An arginine near the end of a helix sits at the centre of this site on a sulfurtransferase, flanked by lysines, acidic residues and a small hydrophobic patch. The binder is a nanobody (VHH). Every structure here is computed, and each effect reflects how a prediction rates the interface, with nothing measured.

Target: MADILGAKVDEEGFLVDLGDWSKEIAEQMAKDDDVSLSEEHWDVINFLREYFEEYQIAPAVRVLTKAIAKRMGKDKGNSKYLYSLFPYGPGKQGCRFAGLPKPTGCI

Starting nanobody: QLQLVESGGGLVQAGGSLRLSCTASGSTSMMGWFRQGPGKEREFVASINVRSGRKYYVDSVKGRFTISRDNAKNTLYLQMNSLKSEDTAVYYCAAAVDPAAIEYDHWGKGTRVTVSS

This is the structural model for those sequences.
Amino acid sequence: MADILGAKVDEEGFLVDLGDWSKEIAEQMAKDDDVSLSEEHWDVINFLREYFEEYQIAPAVRVLTKAIAKRMGKDKGNSKYLYSLFPYGPGKQGCRFAGLPKPTGCI
Amino acid sequence: QLQLVESGGGLVQAGGSLRLSCTASGSTSMMGWFRQGPGKEREFVASINVRSGRKYYVDSVKGRFTISRDNAKNTLYLQMNSLKSEDTAVYYCAAAVDPAAIEYDHWGKGTRVTVSS
């Protein structure tokens, strides 16, 4: 049975129990993917978590992109920038680091 | 209703400094400064995540402008140094209350900054 810092994960590395999430778990997930979490990464992760808390779904990548444009400026509110932060997919990798469920529609 | 009141605009020579202020009448999750120069669209200048304190700047102002916030006074600041004629604009304070909000939905009336050669 795979785990990360004592929390169960599935074969793709998503938390089995979303309540187990911590900043330390997110950092370890990123380390395992050779990603160093910057302040910009955390703004995206935290937005994903706030959005999920309110709406009980992850935002579509288009919605995330618009929110980043408003928060960080248009030069960062685009798919190219988001993939520079999350090389394996801002939706899928972003949701995994954010401790959100593995959604079929989340890229 | 959340209200935003800006102040601090004026006429200044190139190379000079100004400090803009924006007082909010209630709690916010995100605050920012936008500007609109003559004949141009309104553009993002800087923002601050109120909870985390993380700050963002458009590239053209990095190293010259500093956004900050006084939590006790509910006041957002923009310290503008090394001003250039290209910085001439009406500067608007903007805010979002909901941390999941996509749009800034509260705006001030703006304060005019004119940078002369």

Numbering runs sequentially along each chain, not by an antibody scheme. The central arginine is target Arg71, which starts out hydrogen-bonded to binder Ser47 and to the backbone of binder Pro99 and Ala101. Each mutant is made from, and compared with, the best design so far, called the reference.

The first replacement is S52H, at a serine in the binder's CDR2 loop that has no consistent contact with the target. Predicted affinity is lower. The mutant has no reliable pose, so its contacts cannot explain the loss, though a histidine ring may be too bulky this close to target Asp43.

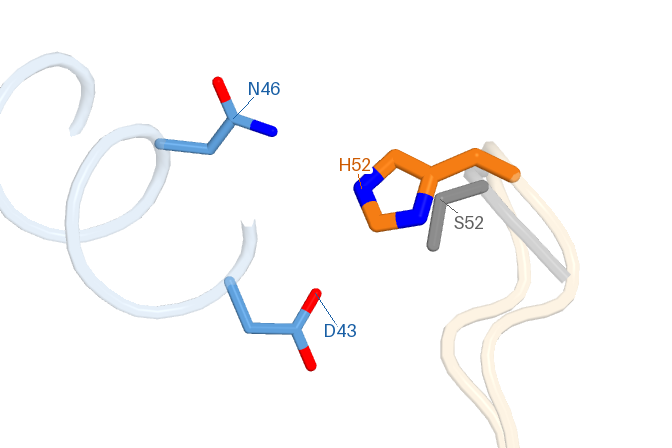
S52H overlaid on the reference pose near target Asp43 and Asn46, with the old side chain gray, the new one orange and target residues blue. Here and below, any dashes link polar atoms that lie close in one sampled model; a bond that most other predictions lack is treated as absent in the text.

Y104D replaces a CDR3 tyrosine that lies against target Lys70 and hydrogen-bonds to its backbone. The change is predicted to weaken binding, and the binder's placement becomes uncertain. Aspartate could in principle pair with a lysine, but it probably lacks the reach and flat surface that the ring provides.

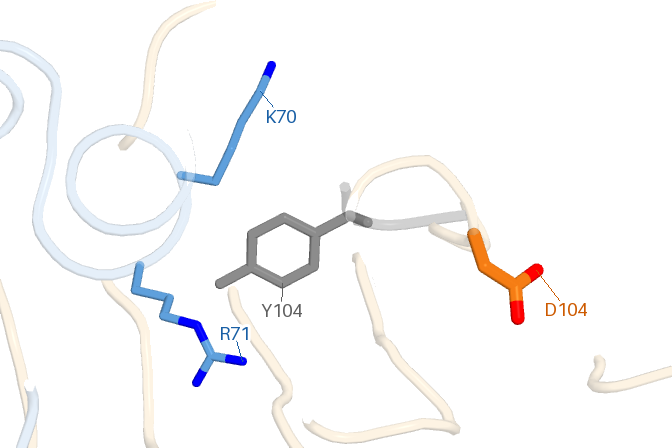
Y104D overlaid on the reference pose beside target Lys70 and Arg71.

A101W enlarges a CDR3 alanine whose backbone hydrogen-bonds to target Arg71. This mutant underperforms in silico. No dependable contacts emerge, but an indole plausibly disturbs the turn that presents this backbone to the arginine.

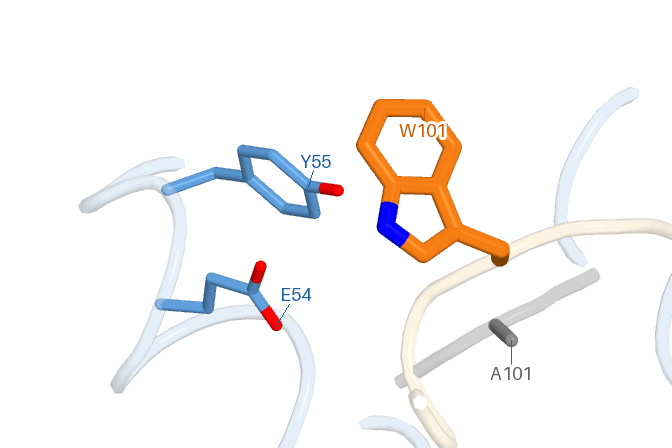
A101W overlaid on the reference pose near target Glu54 and Tyr55.

Binder Tyr56, just past CDR2, hydrogen-bonds to target Asp43 and touches both it and Met72. Y56V is predicted to be harmful. The pose is unresolved, although valine has no hydroxyl and much less reach, so losing the bond to Asp43 is a likely cost.

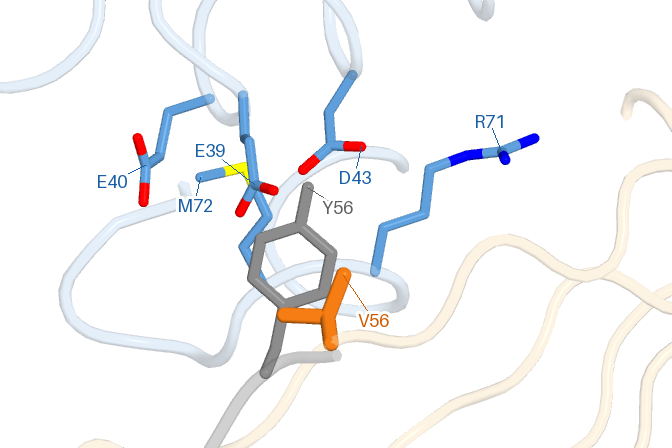
Y56V with target Glu39, Glu40, Asp43, Arg71 and Met72.

R54Y puts an aromatic ring in place of a CDR2 arginine that forms salt bridges with target Glu39 and Asp43. Predicted affinity is lower, and the complex has no well-defined arrangement. This reference may depend on those charge pairs to hold CDR2 against the acidic helix.

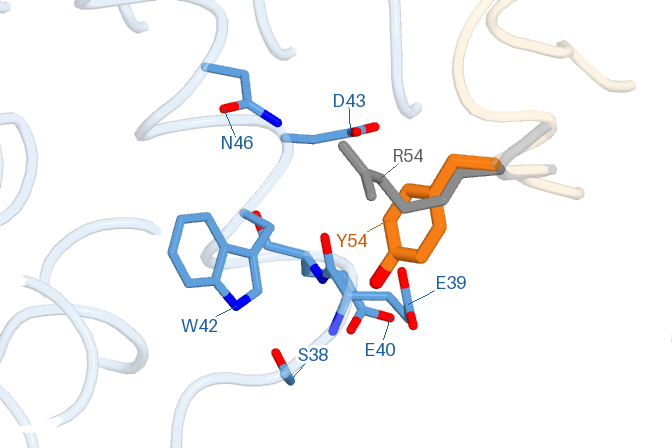
R54Y overlaid on the reference pose near target Glu39, Glu40, Trp42 and Asp43.

Y56M swaps the binder tyrosine that contacts target Asp43 and Met72 for a long, flexible side chain. The mutant underperforms in silico and cannot be placed with confidence. Methionine, like valine, cannot donate a hydrogen bond to Asp43, which suggests that hydrophobicity alone is insufficient here.

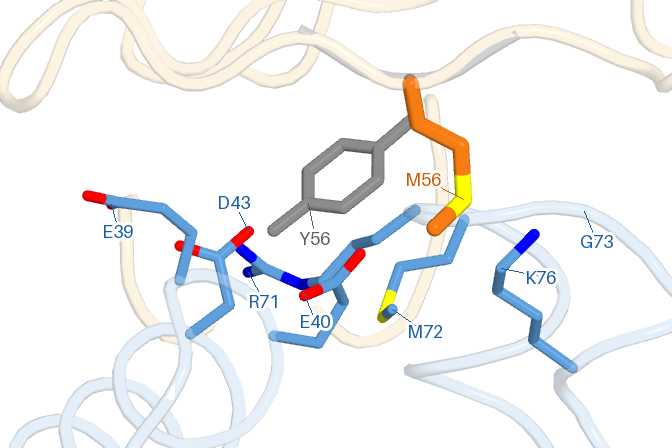
Y56M overlaid on the reference pose near target Glu40, Asp43, Met72 and Lys76.

R54S shortens the binder arginine bridging target Glu39 and Asp43 to a small polar residue. It is predicted to weaken binding, so the starting design remains the reference. There is no trustworthy pose to inspect; as with tyrosine, the rest of this interface may be too tenuous to spare the salt bridges.

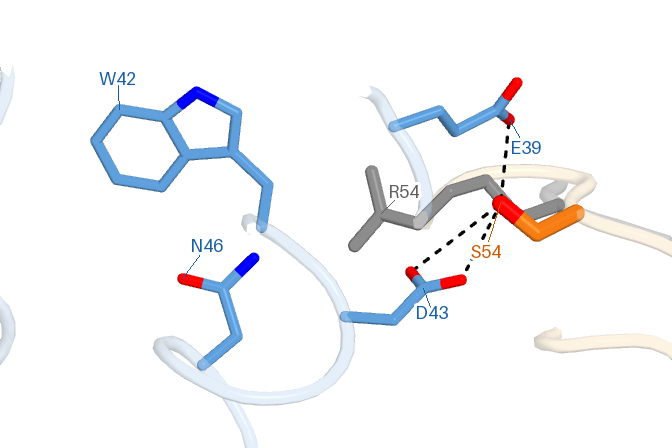
R54S with target Glu39, Trp42, Asp43 and Asn46.

A96I adds a branched hydrocarbon early in CDR3, where alanine makes no lasting target contact. Predicted affinity is much higher, and this mutant becomes the reference. Ile96 rests against target Arg71, probably filling space beside the arginine's long side chain.

Other contacts shift too. Binder Asn49 and Ser52 reach target Asp43, while binder Arg54 gives up its salt bridge there and meets target Glu40. Binder Tyr56 loses its packing against Asp43, and binder Glu103 its salt bridge to target Lys70.

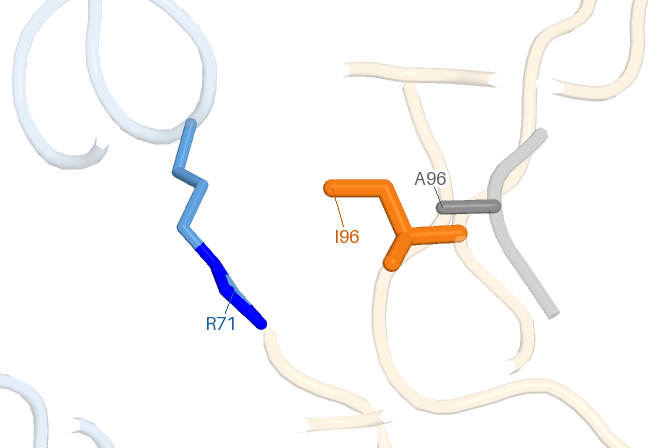
A96I beside target Arg71.

In the new reference, binder Ala100 in CDR3 lies against target Glu50 and Glu54. A100E is predicted to be very harmful. No reliable pose results, but a larger, negative side chain between two glutamates would be expected to bring both crowding and repulsion.

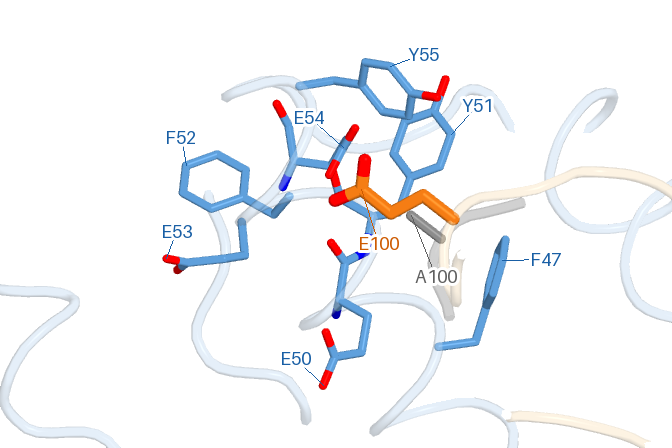
A100E overlaid on the reference pose near target Phe47, Glu50, Tyr51, Glu54 and Tyr55.

A100I gives the same alanine, next to target Glu50 and Glu54, extra bulk without charge. Predicted affinity is far lower, and the binding geometry is again uncertain. Since a neutral residue also fares badly, size appears to matter in its own right.

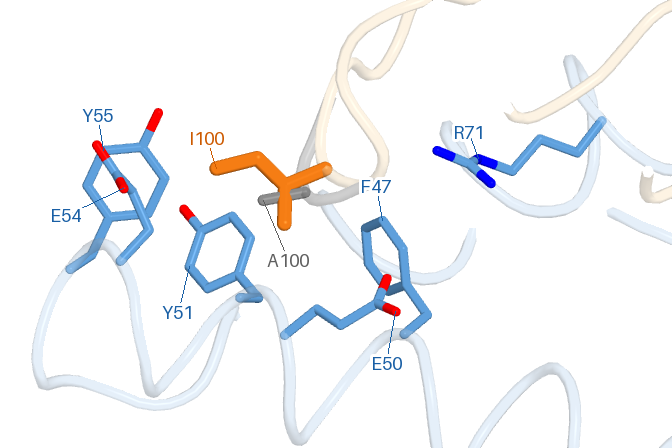
A100I with target Phe47, Glu50, Tyr51, Glu54, Tyr55 and Arg71.

A100V adds just two methyl groups at this contact with target Glu50 and Glu54. It is predicted to weaken binding sharply. Valine touches both glutamates plus target Tyr51 and Tyr55, binder Glu103 regains its bridge to target Lys70, and binder Asp98 is no longer close to Glu54. These seemingly favorable changes do not explain the result. Taken together, the three replacements suggest that the loop seats best with a very small residue here.

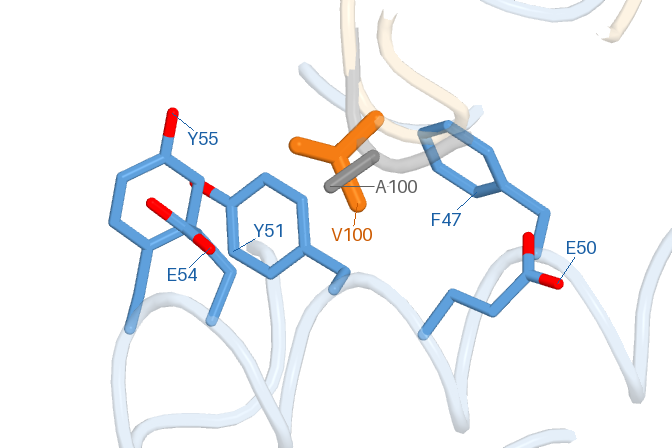
A100V with target Phe47, Glu50, Tyr51, Glu54 and Tyr55.

R54K keeps the positive charge of binder Arg54, which now pairs with target Glu40. The replacement is predicted to be harmless, with no clear gain, and the reference keeps arginine. Lysine makes the same salt bridge, so the guanidinium group seems to offer nothing special.

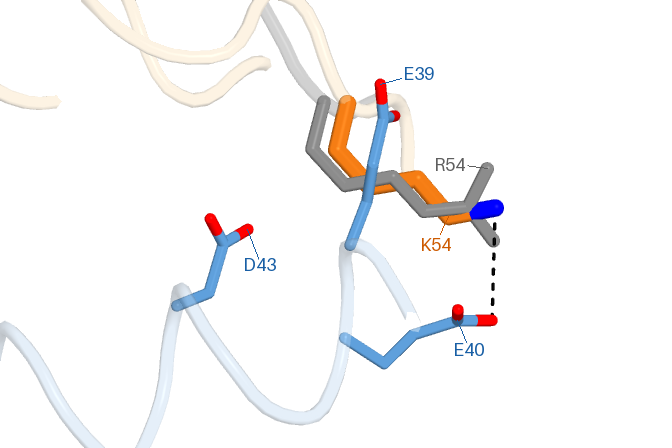
R54K with target Glu39, Glu40 and Asp43.

M30W replaces a CDR1 methionine that leans on target Arg71. The mutant outperforms the reference in silico by a wide margin and takes its place. Trp30 touches both Arg71 and target Asp43, and its broad, rigid ring probably covers this surface better than methionine does. Binder Asn49 and Ser52 lose contacts with Asp43, and binder Tyr104 no longer rests on Arg71.

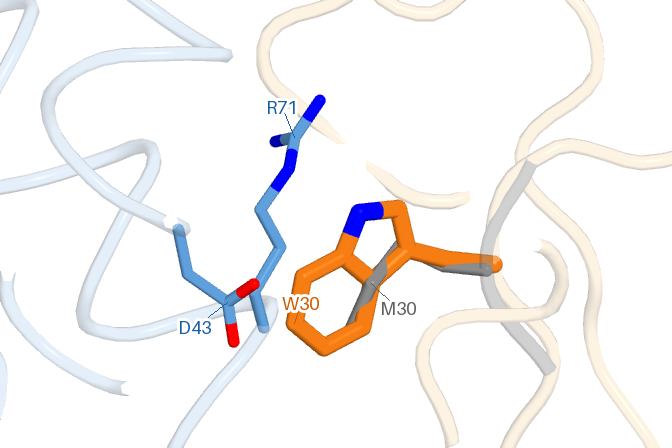
M30W with target Asp43 and Arg71.

Binder Ile102 sits among target Phe47, Tyr51, Val63, Lys66 and Ala67, with its backbone hydrogen-bonded to Arg71. With I102E, predicted affinity is lower. Glutamate forms a salt bridge with Lys66 but retains only the packing against Val63 and loses the backbone bond. One charge pair apparently does not repay leaving the hydrophobic patch largely uncovered.

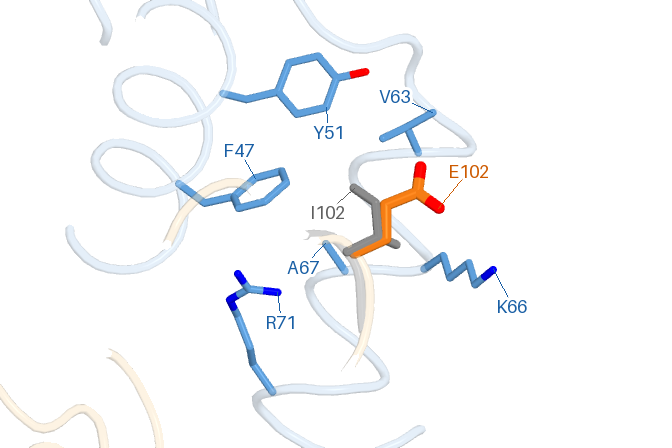
I102E with target Phe47, Tyr51, Val63, Lys66, Ala67 and Arg71.

R54S is now made in a binder carrying A96I+M30W, where Arg54 touches target Glu39 and pairs with Glu40. Here it is predicted to strengthen binding, and it is carried forward. Ser54 hydrogen-bonds to target Asp43.

The same replacement is predicted to be harmful in the starting design. A plausible reading is that once binder Ile96 and Trp30 secure the centre, the long-reaching salt bridge is dispensable and a short hydrogen bond fits better.

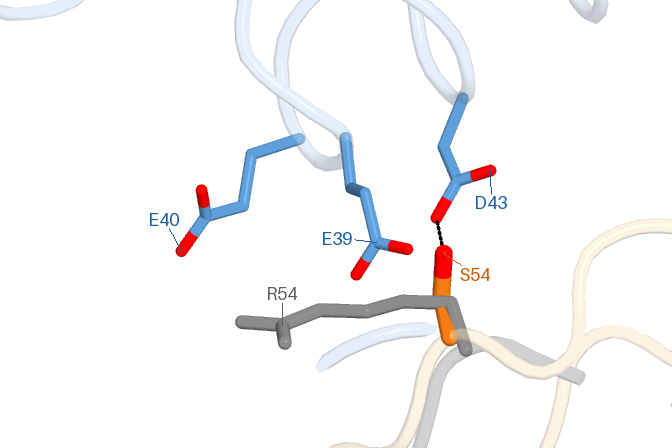
R54S with target Glu39, Glu40 and Asp43.

Y56V also recurs, with the binder tyrosine now touching target Glu40, Met72 and Lys76 and hydrogen-bonding to Asp43. Predicted affinity is much lower. Valine keeps Met72 and Lys76 but reaches neither acidic residue, and binder Lys62 is no longer near Lys76. The tyrosine's length and hydroxyl seem to matter in both backgrounds.

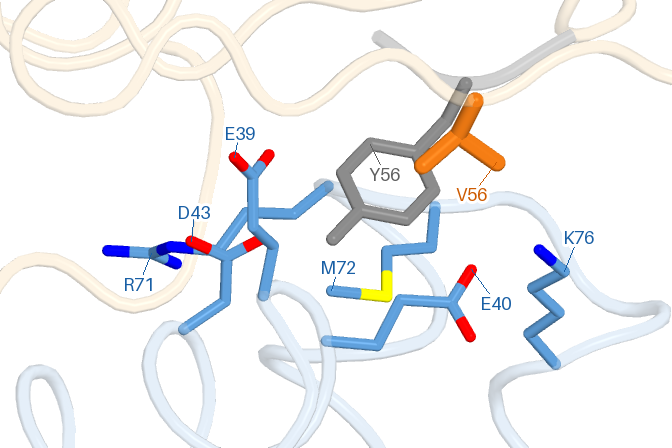
Y56V with target Glu39, Glu40, Asp43, Arg71, Met72 and Lys76.

R51N changes a CDR2 arginine that only grazes target Glu50. Predicted affinity is essentially unchanged, and the reference stands. Asparagine makes no persistent contact, consistent with a peripheral position that contributes little.

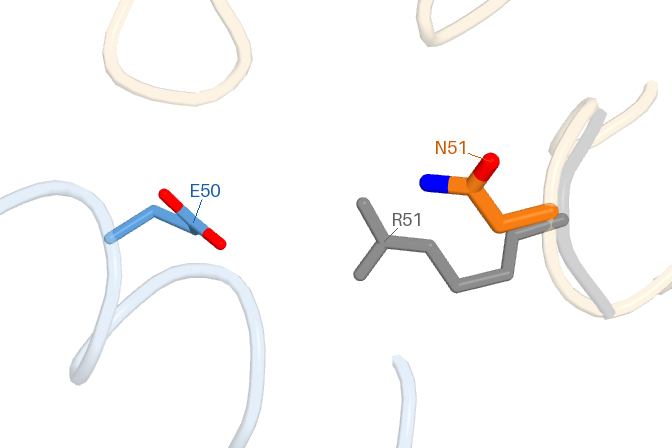
R51N near target Glu50.

The best design of the series is A96I+M30W+R54S, with a confidently modelled interface and a far higher predicted affinity than the start.

Final nanobody: QLQLVESGGGLVQAGGSLRLSCTASGSTSWMGWFRQGPGKEREFVASINVRSGSKYYVDSVKGRFTISRDNAKNTLYLQMNSLKSEDTAVYYCAAIVDPAAIEYDHWGKGTRVTVSS

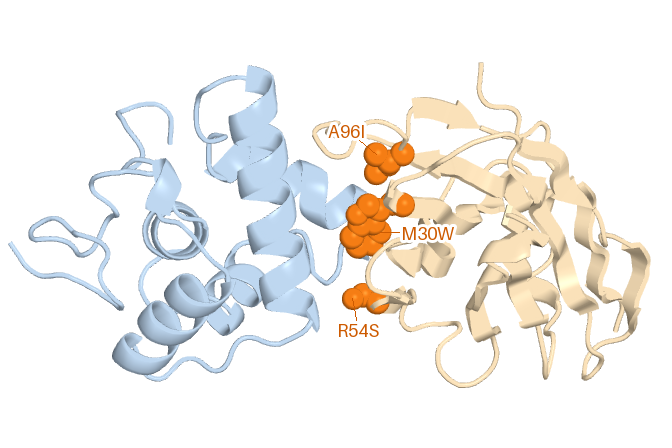
The final complex, with the target pale blue, the binder pale orange and the side chains of A96I+M30W+R54S as orange spheres.

The predictions favor a binder that encloses target Arg71. Large hydrophobic side chains at binder positions 30 and 96, here tryptophan and isoleucine, give the biggest gains. Binder Phe44 adds packing, while Ser47 and the backbone of Pro99, Ala101 and Ile102 supply hydrogen bonds to the arginine.

On one flank, target Asp43 is best met by neutral hydrogen-bond donors: binder Tyr56, Asn49 and Ser54. That serine is favored only with the central packing in place; in the starting design, arginine does better. On the other flank, the predictions favor hydrophobic Ile102 in the binder against target Phe47, Tyr51 and Val63, with binder Glu103 pairing with target Lys66 nearby.

The changes to avoid in the binder are added bulk at Ala100, tryptophan at 101, histidine at 52, aliphatic substitutes for Tyr56, and acids in place of Ile102 or Tyr104, even with a target lysine close by.